The starting design was a 63-residue minibinder modelled with two helices lying against a largely helical surface of its target, a Sel1 repeat family protein from Pseudomonadota.

Target sequence: MSLVSDTESENNEIKKAIDIVSQAFSDKDYGTALTLLKPLADLGIGEALGMLGLAYKTGSGVEPDGIKAVELLQKAVELGDVLAARNLALLYQFGMSNVEQNSEASKKYHQIAQKMGAKYGEFD

Starting sequence: SSPLFPPSPLGREEAMRIIAKVARRAIKNGMDPDEVRELLSDGLSDYFTPEEAEEIFARAFDA

The two are predicted to dock like this:
């Protein structure tokens, strides 16, 4: 039995970083939030991709951009981020200036979020 | 060139440690170290000196 694997230690630091980013967004400290978030998303961390996508959807610390939001949120969904699927459903439900409203896509991502939440014991 | 507390709640050394550990994970998962360096360069330059960025990479690549 490995006492502590490099992967487990690194996962603890990722979780710590995500918590710090979340707190910084809650405090509207977008500089701190994006300082950690951008490198994590660049490295393909699913939760970070989802948070960066949400930042582009809402204009939090960045200029709103629906195309970037969709791209980032889609990557996060592929990596299992339930919240990213919910945010894509909302994005397509209402549209953005550069992403047309799309009821079929909204329903698709809502169903994906429901399936992911039920499989992992999460609620909507 | 950093102010007294940047990034404010985390501390510069701990931010460097976290970023390096995540980068090391990416390398262990098969990402090319040169790709890691390219992906991170713009974001790191906003908050870290080139010397600090190189320290982050040194920590990540030292496996």
């Amino acid at each position: 039995m490995s006492l502590v694997s490099d992967t487990e230690s690194e996962n603890n630091e990722i979780k710590k970083a995500i918590d710090i980013v979340s707190q910084a967004f809650s405090d509207k400290d977008y500089g701190t939030a994006l300082t950690l978030l951008k490198p994590l998303a660049d490295l393909g961390i699913g939760e970070a991709l989802g948070m960066l996508g949400l930042a582009y959807k809402t204009g939090s610390g960045v200029e709103p951009d629906g195309i970037k939001a969709v791209e980032l949120l889609q990557k996060a969904v592929e990596l299992g981020d339930v919240l990213a699927a919910r945010n894509l459903a909302l994005l397509y439900q209402f549209g953005m200036s550069n992403v047309e409203q799309n009821s079929e896509a909204s329903k698709k991502y809502h169903q994906i979020a429901q399936k992911m939440g039920a499989k992992y014991g999460e609620f909507d | 060139s950093s102010p007294l507390f940047p990034p404010s709640p985390l501390g510069r050394e701990e931010a460097m440690r976290i970023i390096a550990k995540v980068a090391r994970r990416a390398i262990k998962n098969g990402m090319d170290p040169d790709e890691v360096r390219e992906l991170l360069s713009d974001g790191l330059s906003d908050y870290f000196t080139p010397e600090e960025a190189e320290e982050i990479f040194a920590r990540a690549f030292d496996a």

The binder's V22 and A23 in helix 1, M31 in the following loop, and V36 and L40 in helix 2 gathered around target L43, while its I19 and L44 met target P39. Along helix 1, E14 and K28 formed salt bridges with target K16 and E10, respectively. All structures and binding outcomes described here were computed, not measured. Each variant was built from the best design so far, the incumbent, and compared with it. Residues belong to the binder unless assigned to the target.

The first variant combined V36P and L40D in helix 2, where both original residues touched target L43 and the leucine also met target P39. Predicted affinity was compromised. No reliable pose emerged, plausibly because proline disturbs a helix and aspartate is costly to bury against nonpolar side chains.

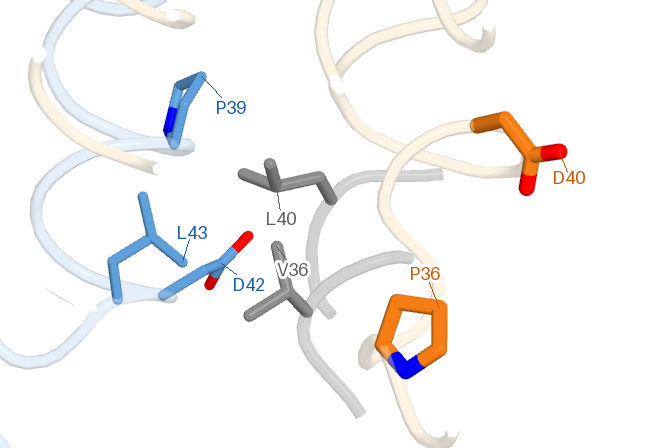
V36P and L40D near target P39, D42 and L43, with old side chains in gray, new ones in orange and target residues in blue. These views use one predicted model apiece and draw its polar contacts as dashes; some don't hold up in repeat predictions, and the text doesn't count them.

E14Q and Y47R replaced the salt-bridge partner of target K16 and a helix 2 tyrosine resting on target T35. Computed binding was essentially unaltered. Q14 only grazed target K16 and I20, R47 approached the like-charged target K38, and M31 and V36 lost target L43. The contacts did not explain why this cost so little.

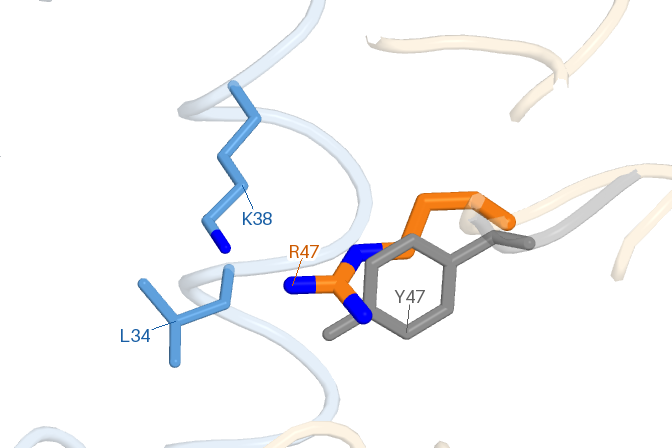
Y47R with target L34 and K38.

I19W enlarged a helix 1 residue that lay against target L36 and P39. It appeared to leave predicted affinity far higher, and the variant became the incumbent. W19 reached target P39, L40 and L43, and the pose shifted: the binder's L40 lost its contacts, while L39 gained target L43 and K21 gained target E10. The broad indole ring probably covered this hydrophobic patch more fully than isoleucine could.

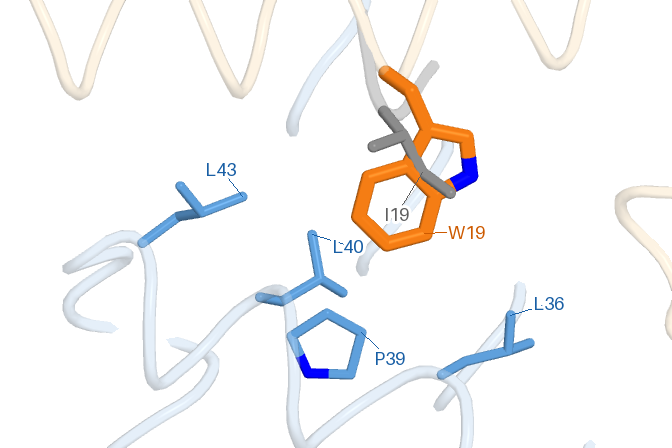
I19W among target L36, P39, L40 and L43.

In helix 2, E35R altered a residue with no steady partner, and L39V shortened one touching target D42 and L43. In a word, the prediction was better, and both changes were carried forward. V39 kept those contacts and added target P39, while R35 just reached target D42. Either closer packing or a more suitable charge near that aspartate could have been responsible.

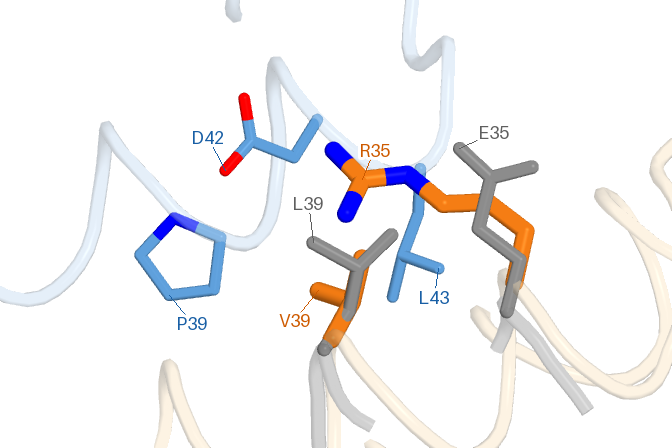
L39V and E35R beside target P39, D42 and L43.

L10V and V22Q changed helix 1, where L10 touched target I20 and V22 sat among target L40, L43 and I45. Expected affinity was severely compromised. The binder could not be placed with confidence. A polar amide in the hydrophobic site of V22 seemed the likelier cause, although the changes were not separated.

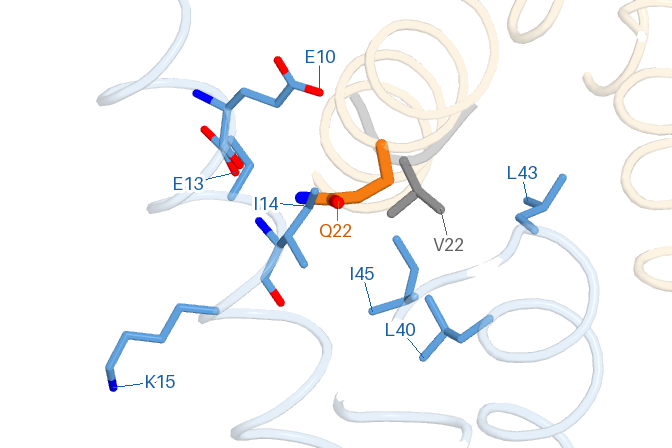
V22Q with nearby target residues, including I14, L40, L43 and I45.

W19E put an acid in place of the ring covering target P39, L40 and L43. Binding was computed to be far weaker. No dependable pose remained, presumably because glutamate both gave up the broad nonpolar surface and brought a charge to a patch unable to compensate for it.

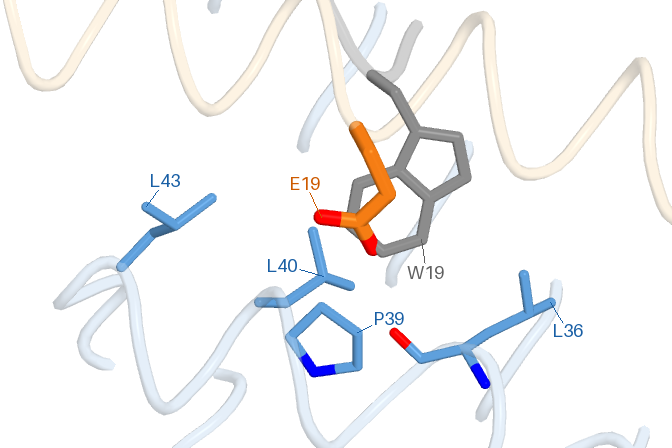
W19E with target L36, P39, L40 and L43.

S8L changed a loop residue grazing target I20, and R25Y replaced a helix 1 arginine that formed a salt bridge with target E10, hydrogen-bonded to target N11 and touched target I14. The pair seemed to leave predicted affinity about where it was. L8 settled against target I20, and Y25 against target I14 and I45, so new nonpolar packing may have offset the lost polar bonds. Neither change was kept.

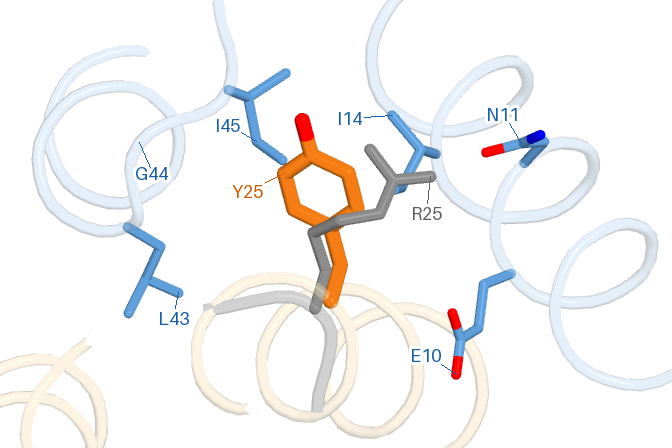
R25Y near target E10, N11, I14 and I45.

R25M replaced the same arginine, while M31Q altered the loop methionine on target L43. The prediction could be summed up as worse. M25 met target I14 and I45 but lost the polar bonds. Q31 still touched target L43 and hydrogen-bonded to the backbone of target D42 and L43, and R35 also bonded to the backbone of that aspartate. The new bonds may not have repaid the cost of removing water from the glutamine, though M25 could also have contributed.

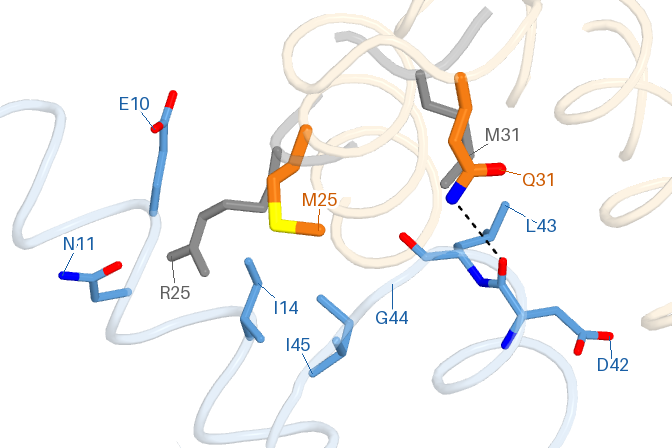
R25M and M31Q with target E10, N11, I14, D42, L43 and I45.

G43N and Y47W enlarged two helix 2 residues, a glycine skimming target P39 and the tyrosine on target T35. Modelled affinity was compromised. N43 rested against target P39, but W47 found no steady partner. Losing the tyrosine's contact may have outweighed anything the asparagine added.

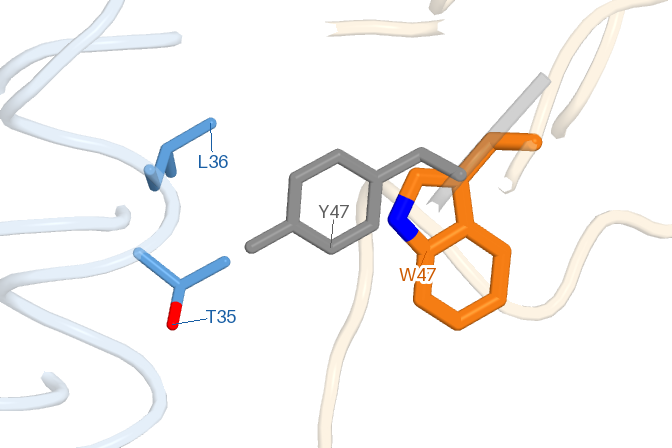
Y47W beside target T35 and L36.

E14L removed a glutamate paired with target K16 but also close to the like-charged target E13, and M31F replaced the methionine on target L43. The computed result was much weaker binding. L14 made no stable contact, and although F31 touched target L43 and G44, W19 lost target L43 and I18 lost target E13. The rigid ring may have disturbed the central packing, with the missing salt bridge a possible further cost.

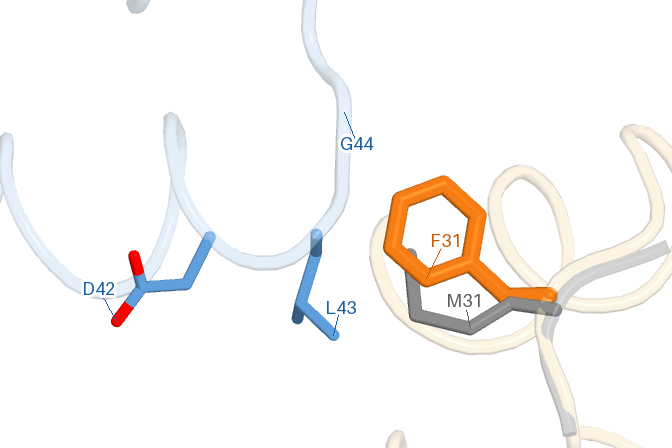
M31F near target D42, L43 and G44.

S8L, at the fringe of target I20, was next paired with V36F, at a helix 2 valine touching target L43. This appeared to leave predicted affinity far lower. No convincing pose was found. Since S8L had been tolerated alongside R25Y, crowding by the bulky phenylalanine was the more plausible explanation.

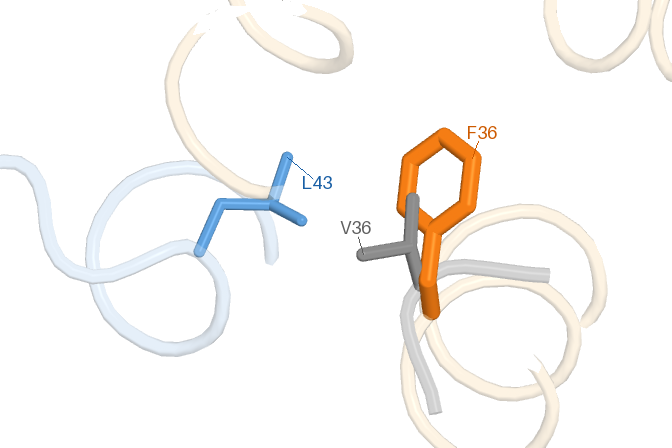
V36F beside target L43.

P6L replaced a loop proline lying on target T32, and L44I reshaped a helix 2 leucine on target P39. In short, predicted binding was worse. Neither new residue held a steady contact. The loop may have lost useful rigidity, or isoleucine, which branches nearer the backbone, may have fitted target P39 less well.

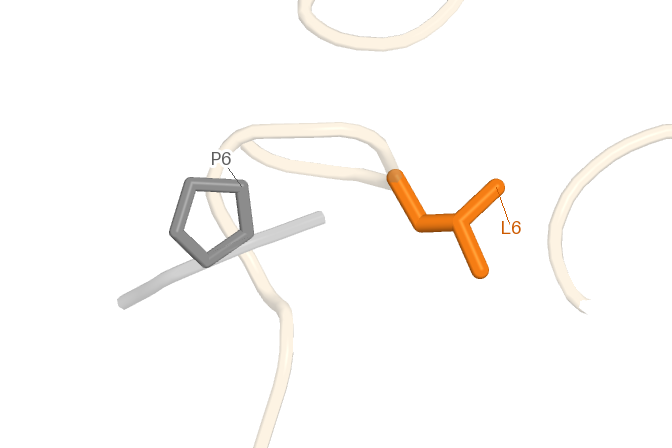
P6L, with no target residue close enough to be drawn.

L10I exchanged the helix 1 leucine on target I20 for its isomer. Predicted affinity was effectively unaltered, and the incumbent stood. I10 retained the contact, suggesting that the exact shape of this side chain mattered little.

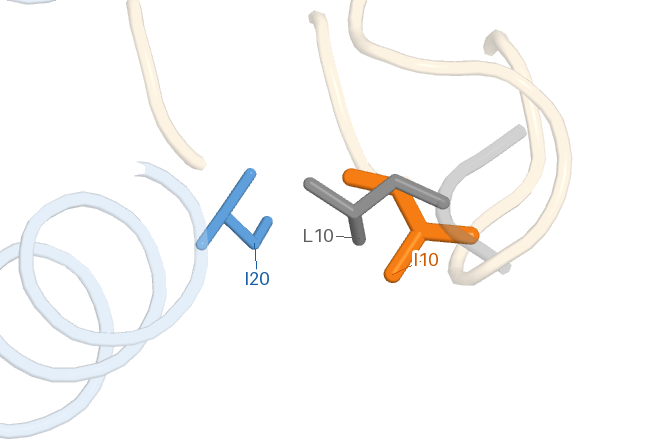
L10I beside target I20.

P6F placed an aromatic ring at the loop position that touched target T32. Computed binding stayed about the same. F6 had no lasting contact, which implied that the proline's contact was dispensable and pointed toward L44I as the earlier liability.

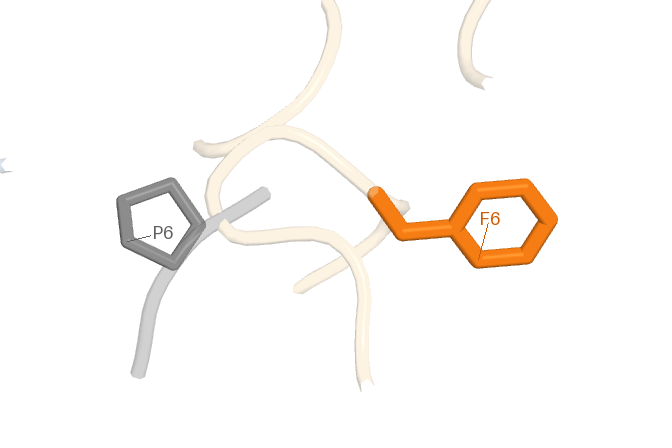
P6F, with no target residue within drawing range.

P7D changed the neighbouring loop proline, which had no steady contact with the target. It seemed to leave expected affinity roughly where it was. D7 likewise found no partner, and its charge probably remained in solvent.

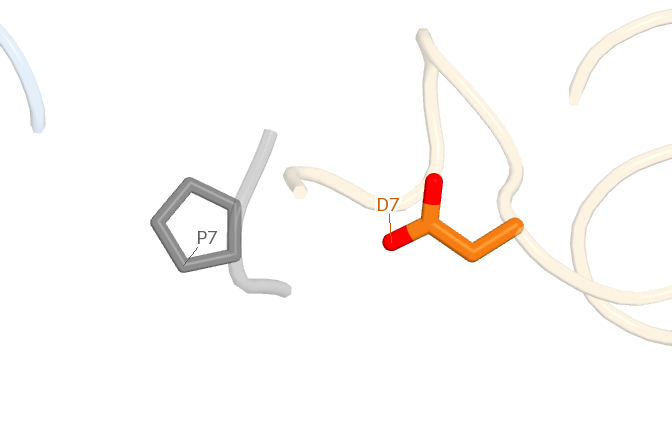
P7D, with no target residue near enough to show.

L10I, at the contact with target I20, was combined with W19I, at the contact with target P39, L40 and L43. Put briefly, the prediction was far worse. I10 kept its partner, but I19 moved back to target L36 and P39 as the pose shifted. I18 lost target E13 and K16, although the binder's L40 regained target P39 and L43. Because L10I alone had been neutral, removal of the tryptophan was the likely cause.

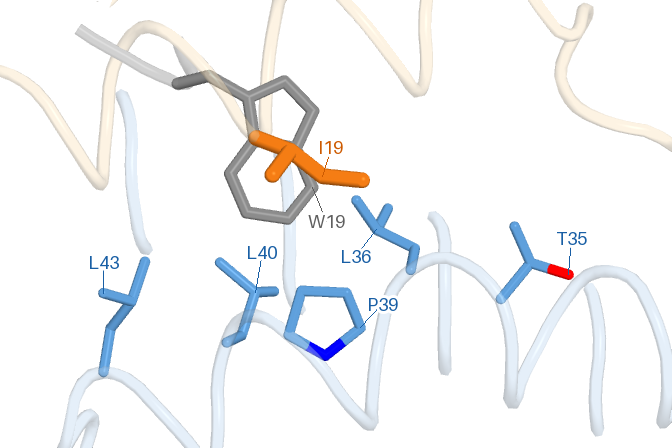
W19I among target T35, L36, P39, L40 and L43.

P6L and L44F revisited the proline on target T32 and the leucine on target P39. Modelled affinity was heavily compromised. L6 again lacked a steady partner, whereas F44 still touched target P39, so the contacts alone did not explain the size of the loss. Comparison with the P6L and L44I variant suggested that a ring fitted position 44 even less well than isoleucine.

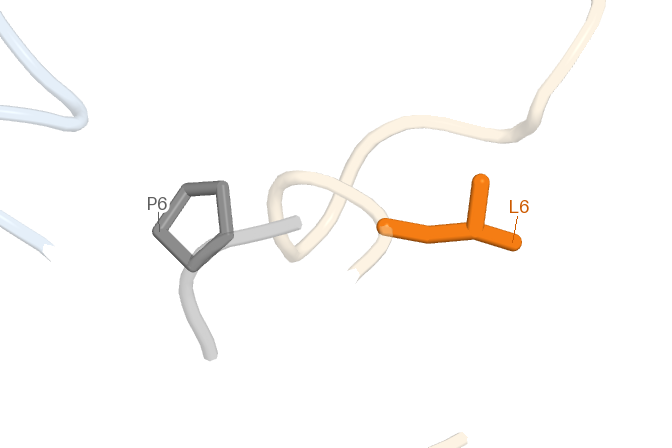
P6L, with no target residue sufficiently close to appear.

W19I alone restored the starting residue in place of the tryptophan on target P39, L40 and L43. The calculation gave far weaker binding. The pose shifted, I19 lay on target L36 and P39, and I18, K21 and A26 lost target K16, E10 and L43, respectively. Gains elsewhere, including L10 and I18 on target L36, did not compensate. Tryptophan thus appeared to position helix 1 as well as supply its own packing.

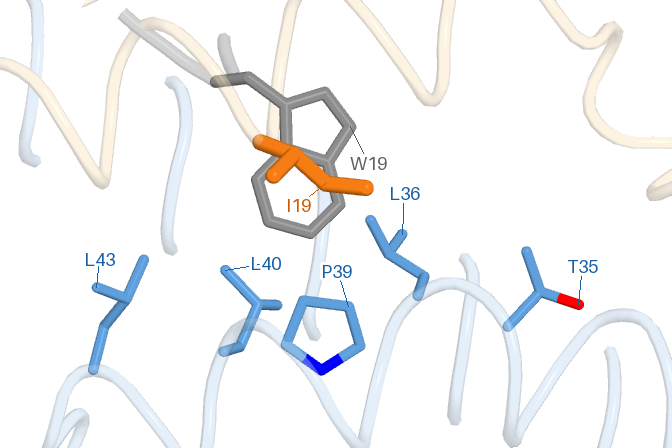
W19I with target T35, L36, P39, L40 and L43.

L10D and R17H changed the helix 1 leucine on target I20 and an arginine in the same helix that had no steady partner. They appeared to leave predicted affinity higher, and both were kept. D10 made no stable contact, but the loop residue F5 took up target I20, and H17 lay against target E13. Either the new histidine contact or the repacking around target I20 could have supplied the gain.

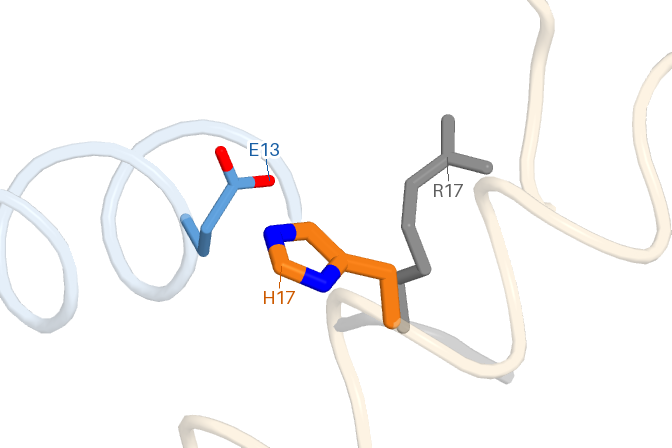
R17H beside target E13.

This variant was the best overall, carrying L10D, R17H, I19W, E35R and L39V. Its interface was modelled with confidence, and it was predicted to bind far better than the starting design.

Final sequence: SSPLFPPSPDGREEAMHIWAKVARRAIKNGMDPDRVREVLSDGLSDYFTPEEAEEIFARAFDA

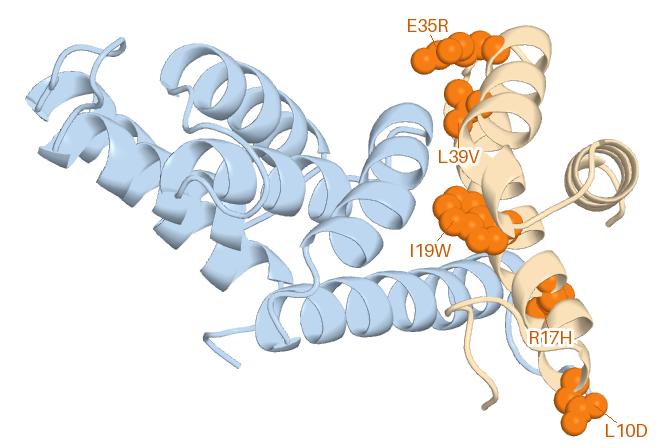
The final complex, with the target in pale blue, the binder in pale orange and side chains that differ from the start as orange spheres.

Above all, the predictions favored well-fitted nonpolar cover for target P39, L40, L43 and I45. Tryptophan at binder position 19 was the only gain isolated by a single change, and neither isoleucine nor glutamate could replace it. Around it, the favored side chains were small or flexible and hydrophobic: V22, A26, M31, V36, V39 and L44, with Y47 reaching target T35 and L36. Beside this core, the best design offered complementary charges, with K21, R24, R25 and K28 facing the acidic patch of target D6 and E10, E14 paired with target K16, and R35 with target D42. H17 and I18 lay against target E13, while L4 and F5 covered target I20. Positions 6, 7 and 10 tolerated some substitution.

On the less direct evidence of paired changes, the predictions disfavored polar residues at binder positions 22, 31 and 40, proline at 36, isoleucine at 44, phenylalanine at 31, 36 or 44, and tryptophan at 47. Extra hydrogen bonds or bulk did not by themselves improve predicted binding, and a new aromatic ring accompanied a gain only at position 19, where it could spread across the target's hydrophobic patch.